# Designing a nanobody against a HIRAN domain-containing protein

The target is a HIRAN domain-containing protein, possibly just one domain of it: MSQMRTYIVGSVHHKGAREAIADLRTDEVLTLRREPHNQYDRNAVAVYDACGQMLGYIPRQDAPAVAKVLDLKLPAVAKCRAKGTTSVEINWETKQYEQQP

The starting nanobody, numbered sequentially along its chain, is: QVQLQESGGGSVQAGGSLRLSCVASGSNAKILAMDWYRQAPGKQRELVAGIFALGRTLYGDFVKGRFTISRDNAKNTVYLQMDSLKPEDTAVYYCAAIALNPSGLQVTYWGHGTQVTVSS

Modelled complex:
């Protein structure tokens, strides 16, 4: 199991996002969606709350690592690290290469 | 383990309509969202529409109000109403479910796809 601590950026550009972030609880599960066609960042990863509200994106410096996890289809979860904040913890399974007989 | 079965695809003239259905079955995995994707030959699979468990929807930019996603929770079914179809909408349409597995990790399950063909 691998882990990254990161945060949500760009919330000011999404109607309702600041209010939804203020309502996040510690350990609340967030939904990640990959946006490989995003014209501004081919590594873009969008973050939504449990109600489907767009909260923003993973920042450009962390996006390549998160995008790789999602593109490799590794099971992963994002959670709010501290209530009312943009702080996010992402955990994922590291695939074991080679299935042994 | 979620099994998804699409239906409702077919051939239609430009300007016509189709309604796709996707029935979810299998385990009691916690489904977070259900999506429709499409893939035309030689192109990447792209998001058409999604619906979250509480009903919020989202659409790909190319939809421009022509498609509507909805669901019937009693039947575990998600629909895609496609109106004002254009030849560029020709693709295989896939149902997908974003779910939490037993370890609490996000996994996406995919259907087999249904062909939509729009003639000029």
């Amino acid at each position: 199991m691998s882990q990254m601590r990161t945060y949500i950026v760009g919330s000011v550009h999404h109607k309702g996002a600041r209010e939804a972030i203020a309502d996040l609880r510690t350990d609340e599960v967030l939904t990640l969606r990959r946006e490989p066609h995003n014209q501004y960042d081919r590594n873009a990863v969008a973050v939504y709350d449990a109600c489907g509200q767009m909260l923003g994106y993973i920042p450009r410096q962390d996006a390549p690592a998160v995008a790789k996890v999602l593109d490799l289809k590794l099971p992963a979860v994002a959670k709010c690290r501290a209530k009312g904040t943009t702080s996010v913890e992402i955990n994922w399974e590291t695939k074991q290469y080679e299935q042994q007989p | 383990q979620v099994q998804l079965q699409e239906s409702g695809g077919g051939s239609v003239q430009a300007g016509g309509s189709l309604r796709l259905s996707c029935v979810a079955s299998g385990s009691n995995a916690k489904i977070l969202a259900m999506d429709w994707y499409r893939q035309a030959p030689g192109k990447q699979r792209e998001l058409v529409a999604g619906i979250f468990a509480l009903g919020r929807t989202l659409y790909g930019d190319f939809v421009k109000g022509r498609f509507t996603i909805s669901r019937d929770n009693a039947k575990n079914t998600v629909y895609l109403q496609m109106d004002s179809l254009k030849p560029e909408d020709t693709a295989v349409y896939y149902c997908a479910a974003i779910a939490l597995n037993p370890s609490g990790l996000q996994v996406t399950y995919w259907g087999h796809g249904t062909q939509v063909t729009v003639s000029s």

All structures and binding outcomes here are computed predictions rather than measurements.

## The CDR3 loop

Could L100V boost the binder's affinity for the target? No, it is predicted to reduce binding. Binder Leu100 only grazes Val29 in a target loop, and the shorter valine makes no lasting contact. Binder Gln106 also loses its hydrogen bond to the backbone of target Leu32, so the cost may be partly indirect. The starting design remains the reference, the best so far, on which each candidate is built.

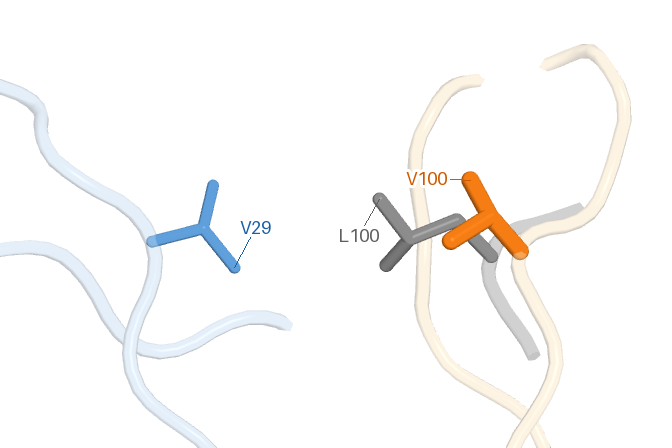
L100V beside target Val29, with the old side chain gray, the new one orange and target residues blue. Each close-up shows one of several predicted models, with close polar atoms joined by dashes; a bond that most other predictions lack is treated as absent in the text.

Would a candidate with G104W and L105M bind better or worse than the reference? Worse, the prediction says. Despite its bulk, tryptophan at 104 merely brushes target Val77, as glycine did. Binder Leu105 rests against target Met1, Pro75, Ala76, Val77 and Glu93, a largely nonpolar patch. Methionine keeps most of this, trading Glu93 for Trp92. Either change could be responsible.

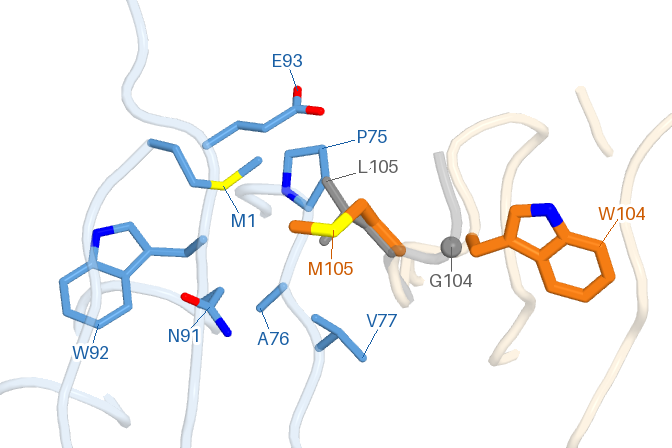
G104W and L105M near target Met1, Pro75, Val77, Trp92 and Glu93.

Compare the I98V and L105S candidate with the reference: which binds more tightly? The reference is expected to, by far. No reliable pose emerges for the candidate. Binder Ile98 lies against Thr31 and Arg33 on a target strand, and valine shortens it, while serine replaces the well-packed Leu105 with a small polar group. Lost nonpolar packing is a plausible cause, though the two changes cannot be separated.

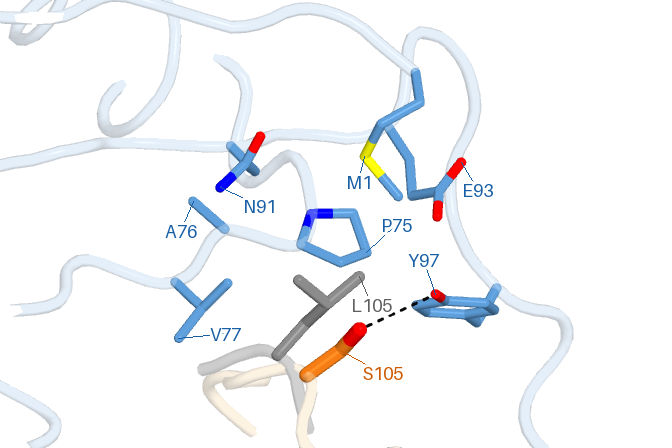
L105S near target Met1, Pro75, Ala76, Val77 and Glu93.

Rank L105Y against the reference: which binds more strongly? The reference does, as modelled. Tyrosine reaches target Asn91 and Trp92 but leaves Met1. Touching more residues does not help here, perhaps because a rigid ring suits this patch less well than a compact, branched leucine.

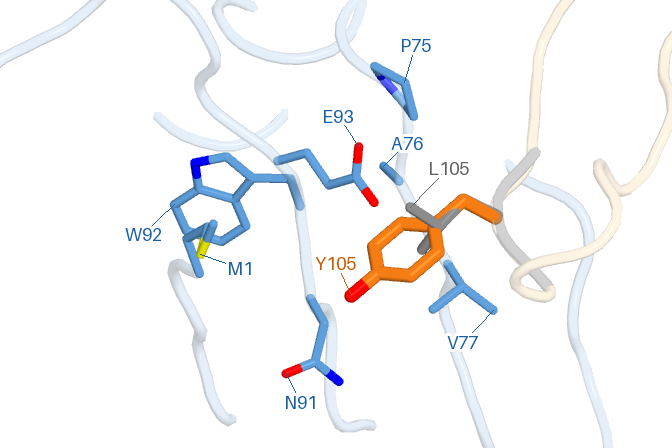
L105Y among target Met1, Pro75, Val77, Asn91, Trp92 and Glu93.

What do Q106H and V107W together do to the strength of the complex? They are predicted to weaken it greatly, leaving no dependable pose. Binder Gln106 hydrogen-bonds to the backbone of target Leu32 and pairs backbone to backbone with target Ala76, while binder Val107 sits against target Pro75. Histidine may not reproduce glutamine's reach, or tryptophan may crowd the backbone pairing.

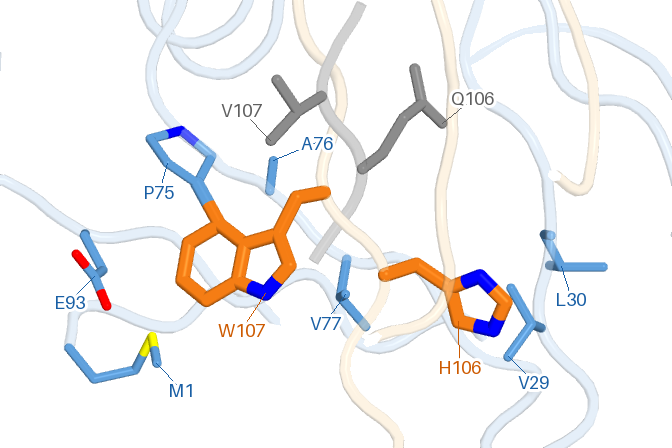
Q106H and V107W near target Val29, Leu30, Pro75, Ala76 and Val77.

## CDR2 and its neighbors at the interface

Could F52L improve affinity? No, predicted binding falls sharply. In the reference, the ring of binder Phe52 lies against target Thr31, Arg33, Tyr48 and Gly52. Leucine is also hydrophobic but lacks that flat face, and the candidate cannot be placed on the target with confidence.

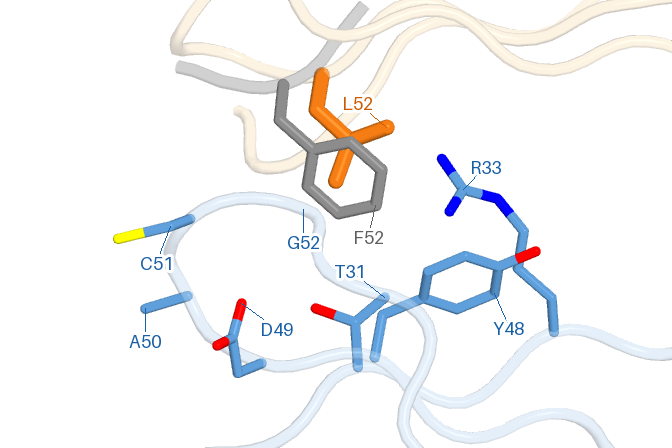
F52L near target Thr31, Arg33, Tyr48 and Gly52.

Would the F52S candidate bind better or worse than the reference? Neither; the two are predicted to be about the same. Serine gives up the ring's packing but hydrogen-bonds to the backbone of target Cys51, which may compensate. An aromatic ring is therefore not the only option, and hydrophobicity alone is a poor guide at this position. The reference keeps Phe52.

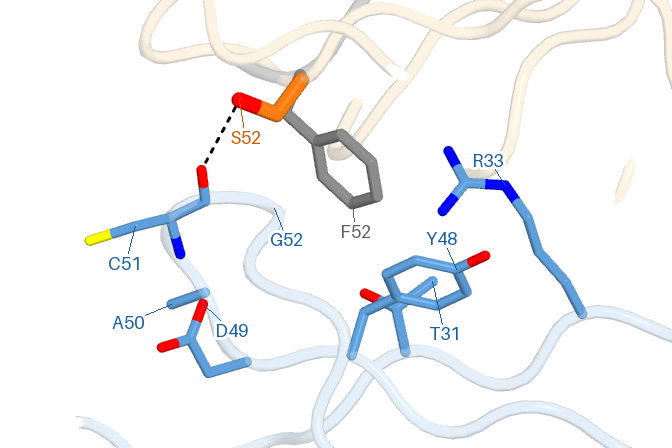
F52S near target Thr31, Arg33, Tyr48, Cys51 and Gly52.

Compare the L58F and L105Y candidate with the reference: which binds more tightly? The prediction favors the reference. Binder Leu58 packs against target Tyr48, whereas phenylalanine only skims Tyr48 and Arg33. Binder Arg56 also loses its hydrogen bond to target Gln53. Tyr105 again spreads to target Asn91 and Trp92, this time keeping Met1. Since L105Y is unfavorable alone, this candidate says little about L58F.

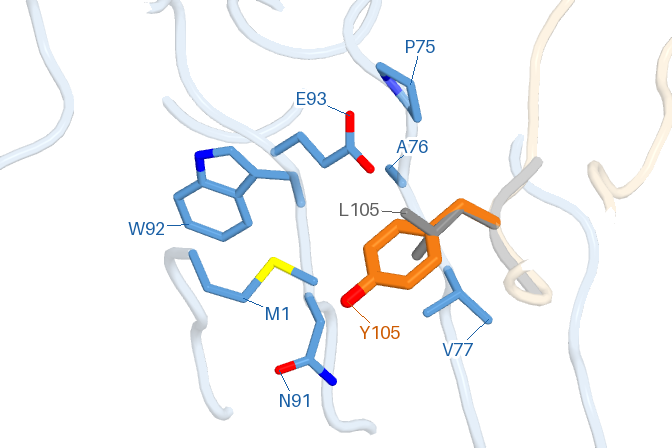
L105Y among target Met1, Pro75, Val77, Asn91, Trp92 and Glu93.

## CDR1 and CDR2

Rank L32R against the reference: which binds more strongly? The candidate is predicted to be far stronger. Binder Leu32, in CDR1, hardly reaches target Thr31. Arginine hydrogen-bonds to Thr31 and to the backbone of target Val29, and also packs against Val29. Its long stem and polar tip appear to suit a site with hydrogen-bonding partners that leucine cannot use. Binder Gln106 gains packing against the target's own Leu32 as well. This candidate becomes the reference.

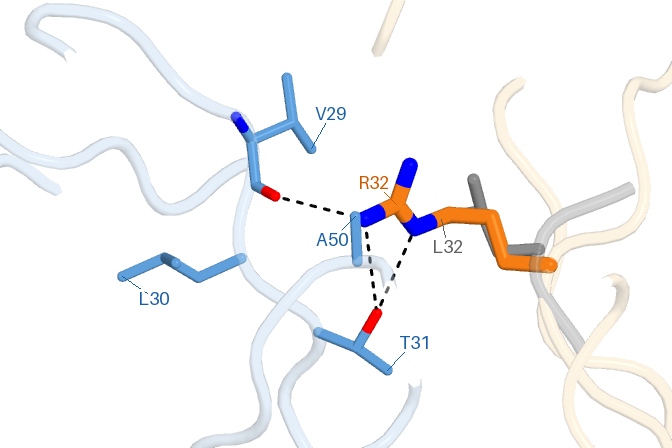
L32R beside target Val29, Leu30, Thr31 and Ala50.

What does L54Q do to the strength of the complex? Nothing notable, by the prediction. Binder Leu54 in CDR2 leans on Cys51 in a target loop, while glutamine makes only glancing contact with Ala50 and Cys51. That packing seems to contribute little, and the change is not kept.

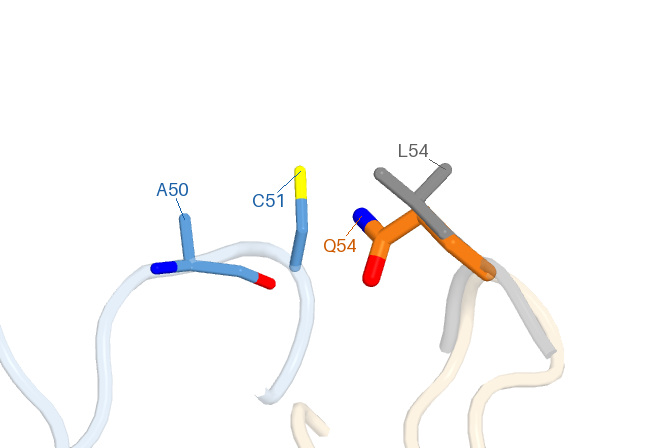
L54Q beside target Ala50 and Cys51.

Could L58F on its own boost affinity? No, modelled binding is reduced. Phenylalanine again replaces leucine's firm contact with target Tyr48 by light touches on Tyr48 and Arg33, and binder Ile98 loses its packing on Arg33. In the binder's framework, Glu46 gains a hydrogen bond to target His37 and Leu47 meets Arg33, but these apparently do not make up for the poorer fit.

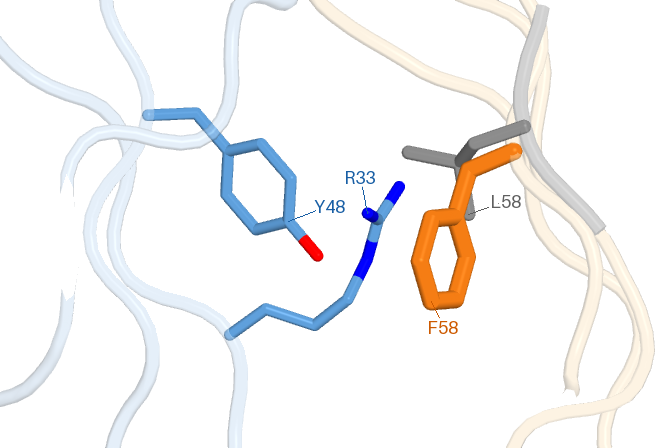
L58F beside target Arg33 and Tyr48.

Would the D35Q candidate bind better or worse than the reference? Far worse, according to the prediction. Binder Asp35 in CDR1 forms a salt bridge with target Arg33, which neutral glutamine cannot do. The binder adopts a different pose, with Gln35 against target Val77. This suggests that the charge pair helps fix the binder's orientation.

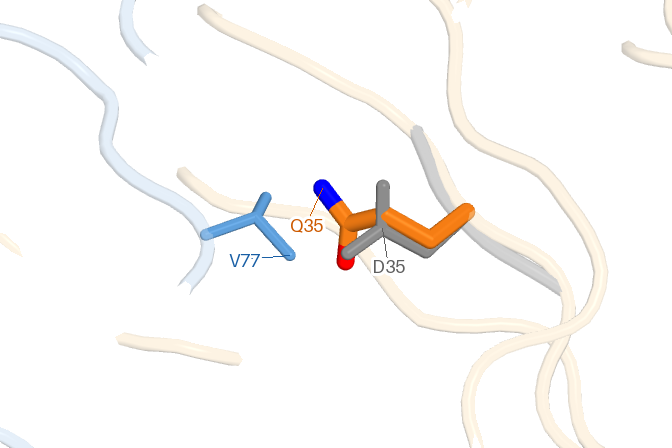
D35Q near target Val77, with the old binder laid onto the new pose.

Compare the L54K candidate with the reference: which binds more tightly? Neither; their predicted binding looks equivalent. Lysine packs against target Cys51 as leucine does, presumably through its hydrocarbon stem. With glutamine also tolerated, position 54 seems permissive. The reference is unchanged.

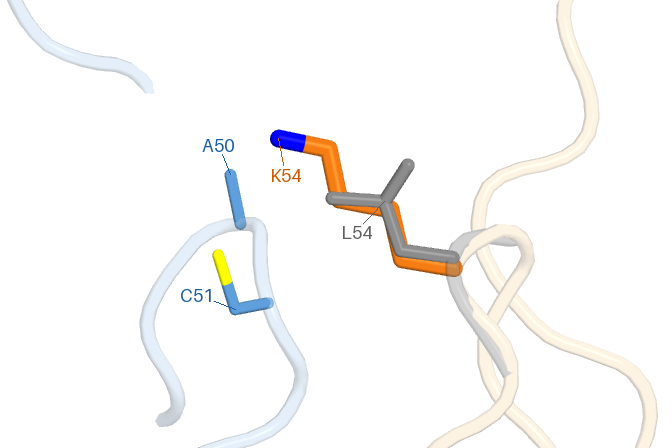
L54K beside target Ala50 and Cys51.

Rank A33V with L54K against the reference: which binds more strongly? The candidate comes out stronger in the prediction and becomes the reference, carrying both changes alongside Arg32. Lys54 still rests on target Cys51, and because L54K alone is neutral, the gain probably comes from A33V. Binder Ala33 grazes target Arg33, and valine adds only a light touch on Thr31.

Elsewhere, binder Gln44 gains a hydrogen bond to target His37, while binder Glu46, Phe52 and Gln106 lose packing on target His37, Arg33 and Leu32, respectively. Valine may subtly reseat the binder, but the contacts do not clearly explain the gain.

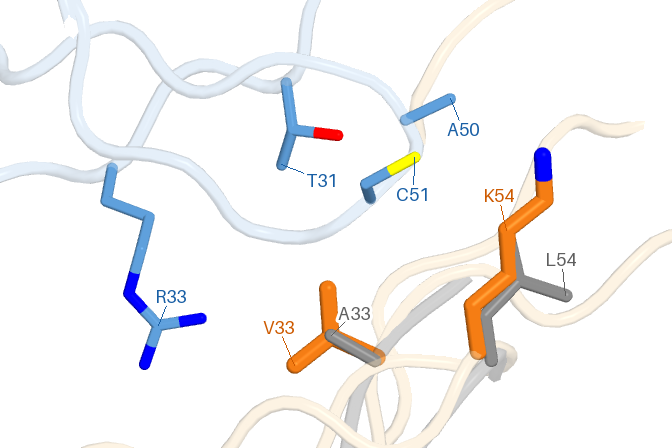
A33V and L54K near target Thr31, Arg33, Ala50 and Cys51.

What does N28G do to the strength of the complex? Its predicted effect is negligible. Neither asparagine nor glycine at this CDR1 position stays in contact with the target, so there is little to gain or lose. The reference keeps Asn28.

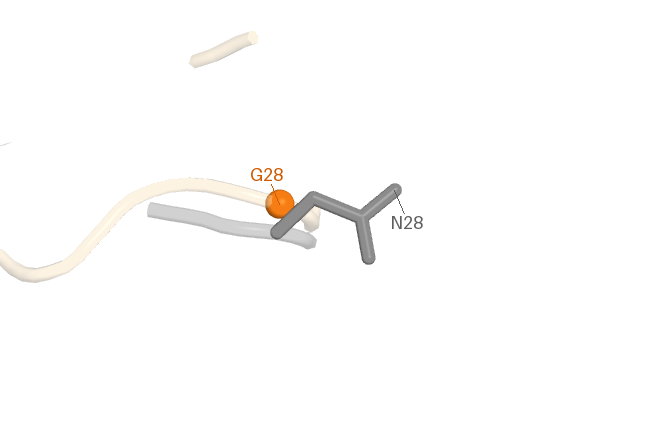
N28G, with no target residue close enough to be drawn.

## Combinations across the binding loops

Could R32L with V107I boost affinity? No, a large drop is predicted. Restoring leucine at binder position 32 removes the hydrogen bonds to target Val29 and Thr31 and the packing on Val29. Isoleucine at 107 meets target Pro75 just as valine does. Given the effect of L32R alone, losing the arginine is the likelier cause.

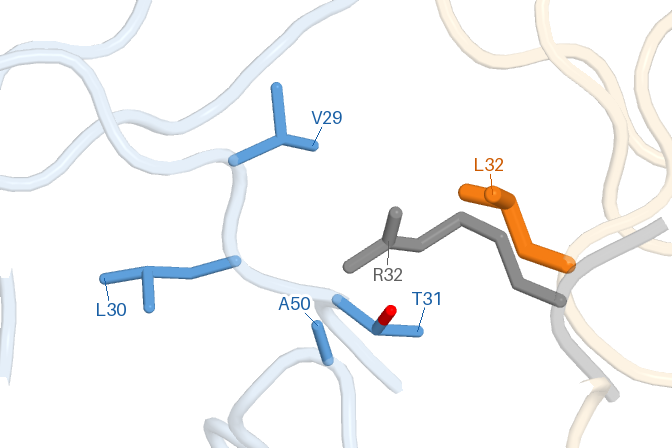
R32L beside target Val29, Leu30, Thr31 and Ala50.

Would a candidate with D35Q and G104V bind better or worse than the reference? It is expected to be far worse, and no trustworthy pose is found. The binder again lacks the charge for its salt bridge with target Arg33, which could suffice to explain the result. The effect of valine in place of Gly104, which only brushes target Val77, remains unknown.

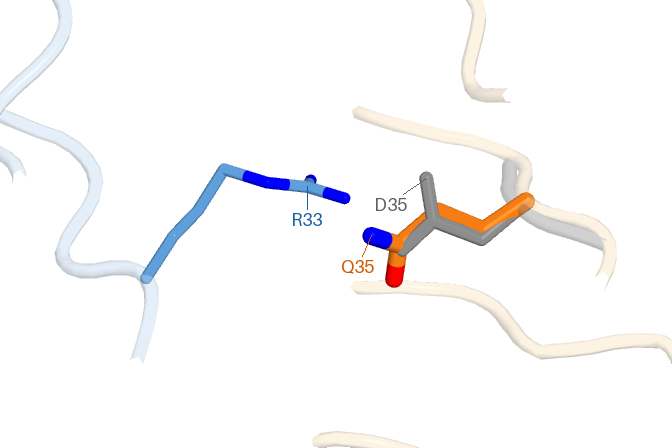
D35Q near target Arg33, with the candidate laid onto the earlier design's pose.

Compare the K30R and R32L candidate with the reference: which binds more tightly? The reference, by a wide predicted margin. Binder position 30 makes no lasting target contact as either lysine or arginine, while leucine at 32 again barely reaches target Thr31. A nearby arginine does not appear to substitute for one placed to form the hydrogen bonds.

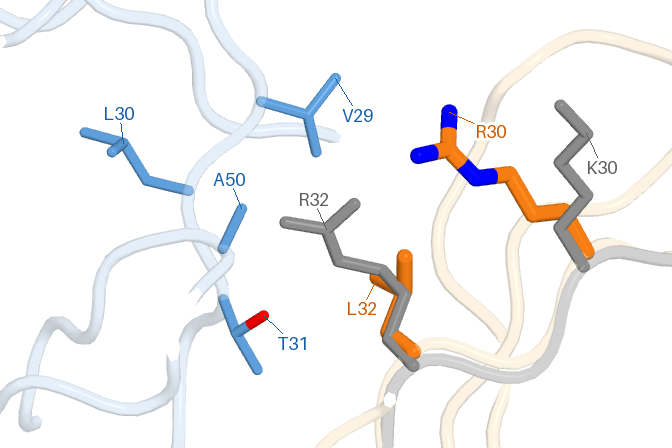
K30R and R32L near target Val29, Leu30, Thr31 and Ala50.

Rank F52I with L105Y against the reference: which binds more strongly? The reference is modelled as far stronger. Isoleucine at 52 keeps the contact with target Gly52 but loses Tyr48, and Tyr105 trades target Glu93 for Asn91 and Trp92. Binder Gln106 regains packing on target Leu32, yet binder Arg32 loses its hold on target Val29, and binder Gln44 its hydrogen bond to target His37. Both changes may contribute, since F52L and L105Y are each unfavorable alone.

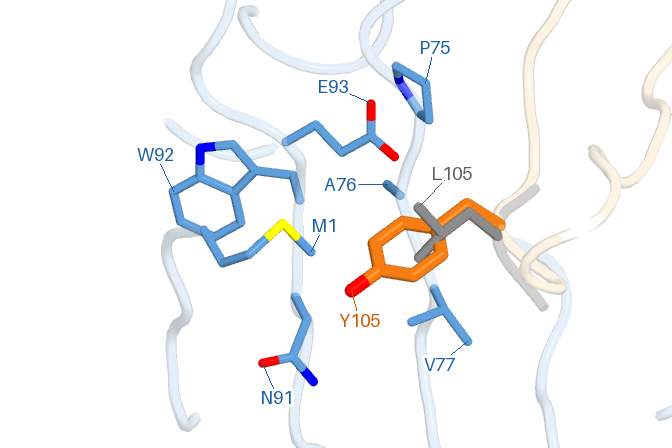
L105Y among target Met1, Pro75, Val77, Asn91, Trp92 and Glu93.

## What the predictions favor

The best design carries L32R, A33V and L54K. It has a confidently modelled interface and is predicted to bind far better than the start: QVQLQESGGGSVQAGGSLRLSCVASGSNAKIRVMDWYRQAPGKQRELVAGIFAKGRTLYGDFVKGRFTISRDNAKNTVYLQMDSLKPEDTAVYYCAAIALNPSGLQVTYWGHGTQVTVSS

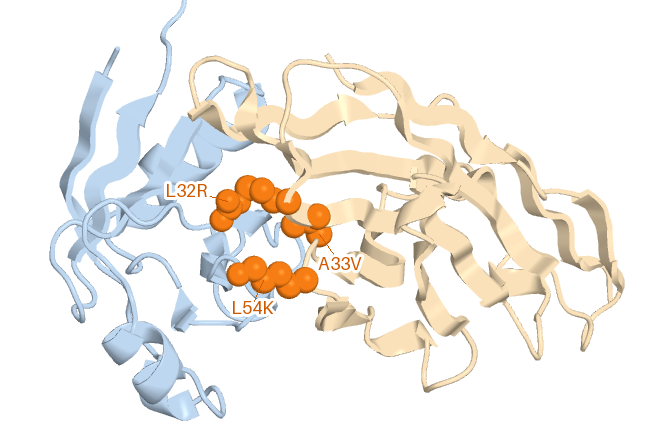
The final complex, with the target pale blue, the binder pale orange and side chains that differ from the start as orange spheres.

The predictions favor two polar anchors in the binder's CDR1: Arg32, hydrogen-bonding to target Thr31 and the Val29 backbone, and negatively charged Asp35, pairing with target Arg33. Valine at binder position 33 probably helps too.

In CDR2, they favor Leu58 against target Tyr48 and Phe52 against target Tyr48 and Gly52, although serine at 52 does about as well in the starting design. Binder Arg56 and framework Gln44 hydrogen-bond to target Gln53 and His37, respectively, but neither is tested directly. Binder positions 28 and 54 tolerate the changes tried.

In CDR3, they favor the original residues: Leu100 by target Val29 and Leu105 on the patch around target Pro75 and Val77. Binder Ile98, Gln106 and Val107 also seem worth keeping, though they are changed only in pairs.

The changes to avoid, by these predictions, are losing either polar anchor, shortening Leu100, placing a branched aliphatic side chain at 52, and swapping the leucines at 58 or 105 for aromatic rings.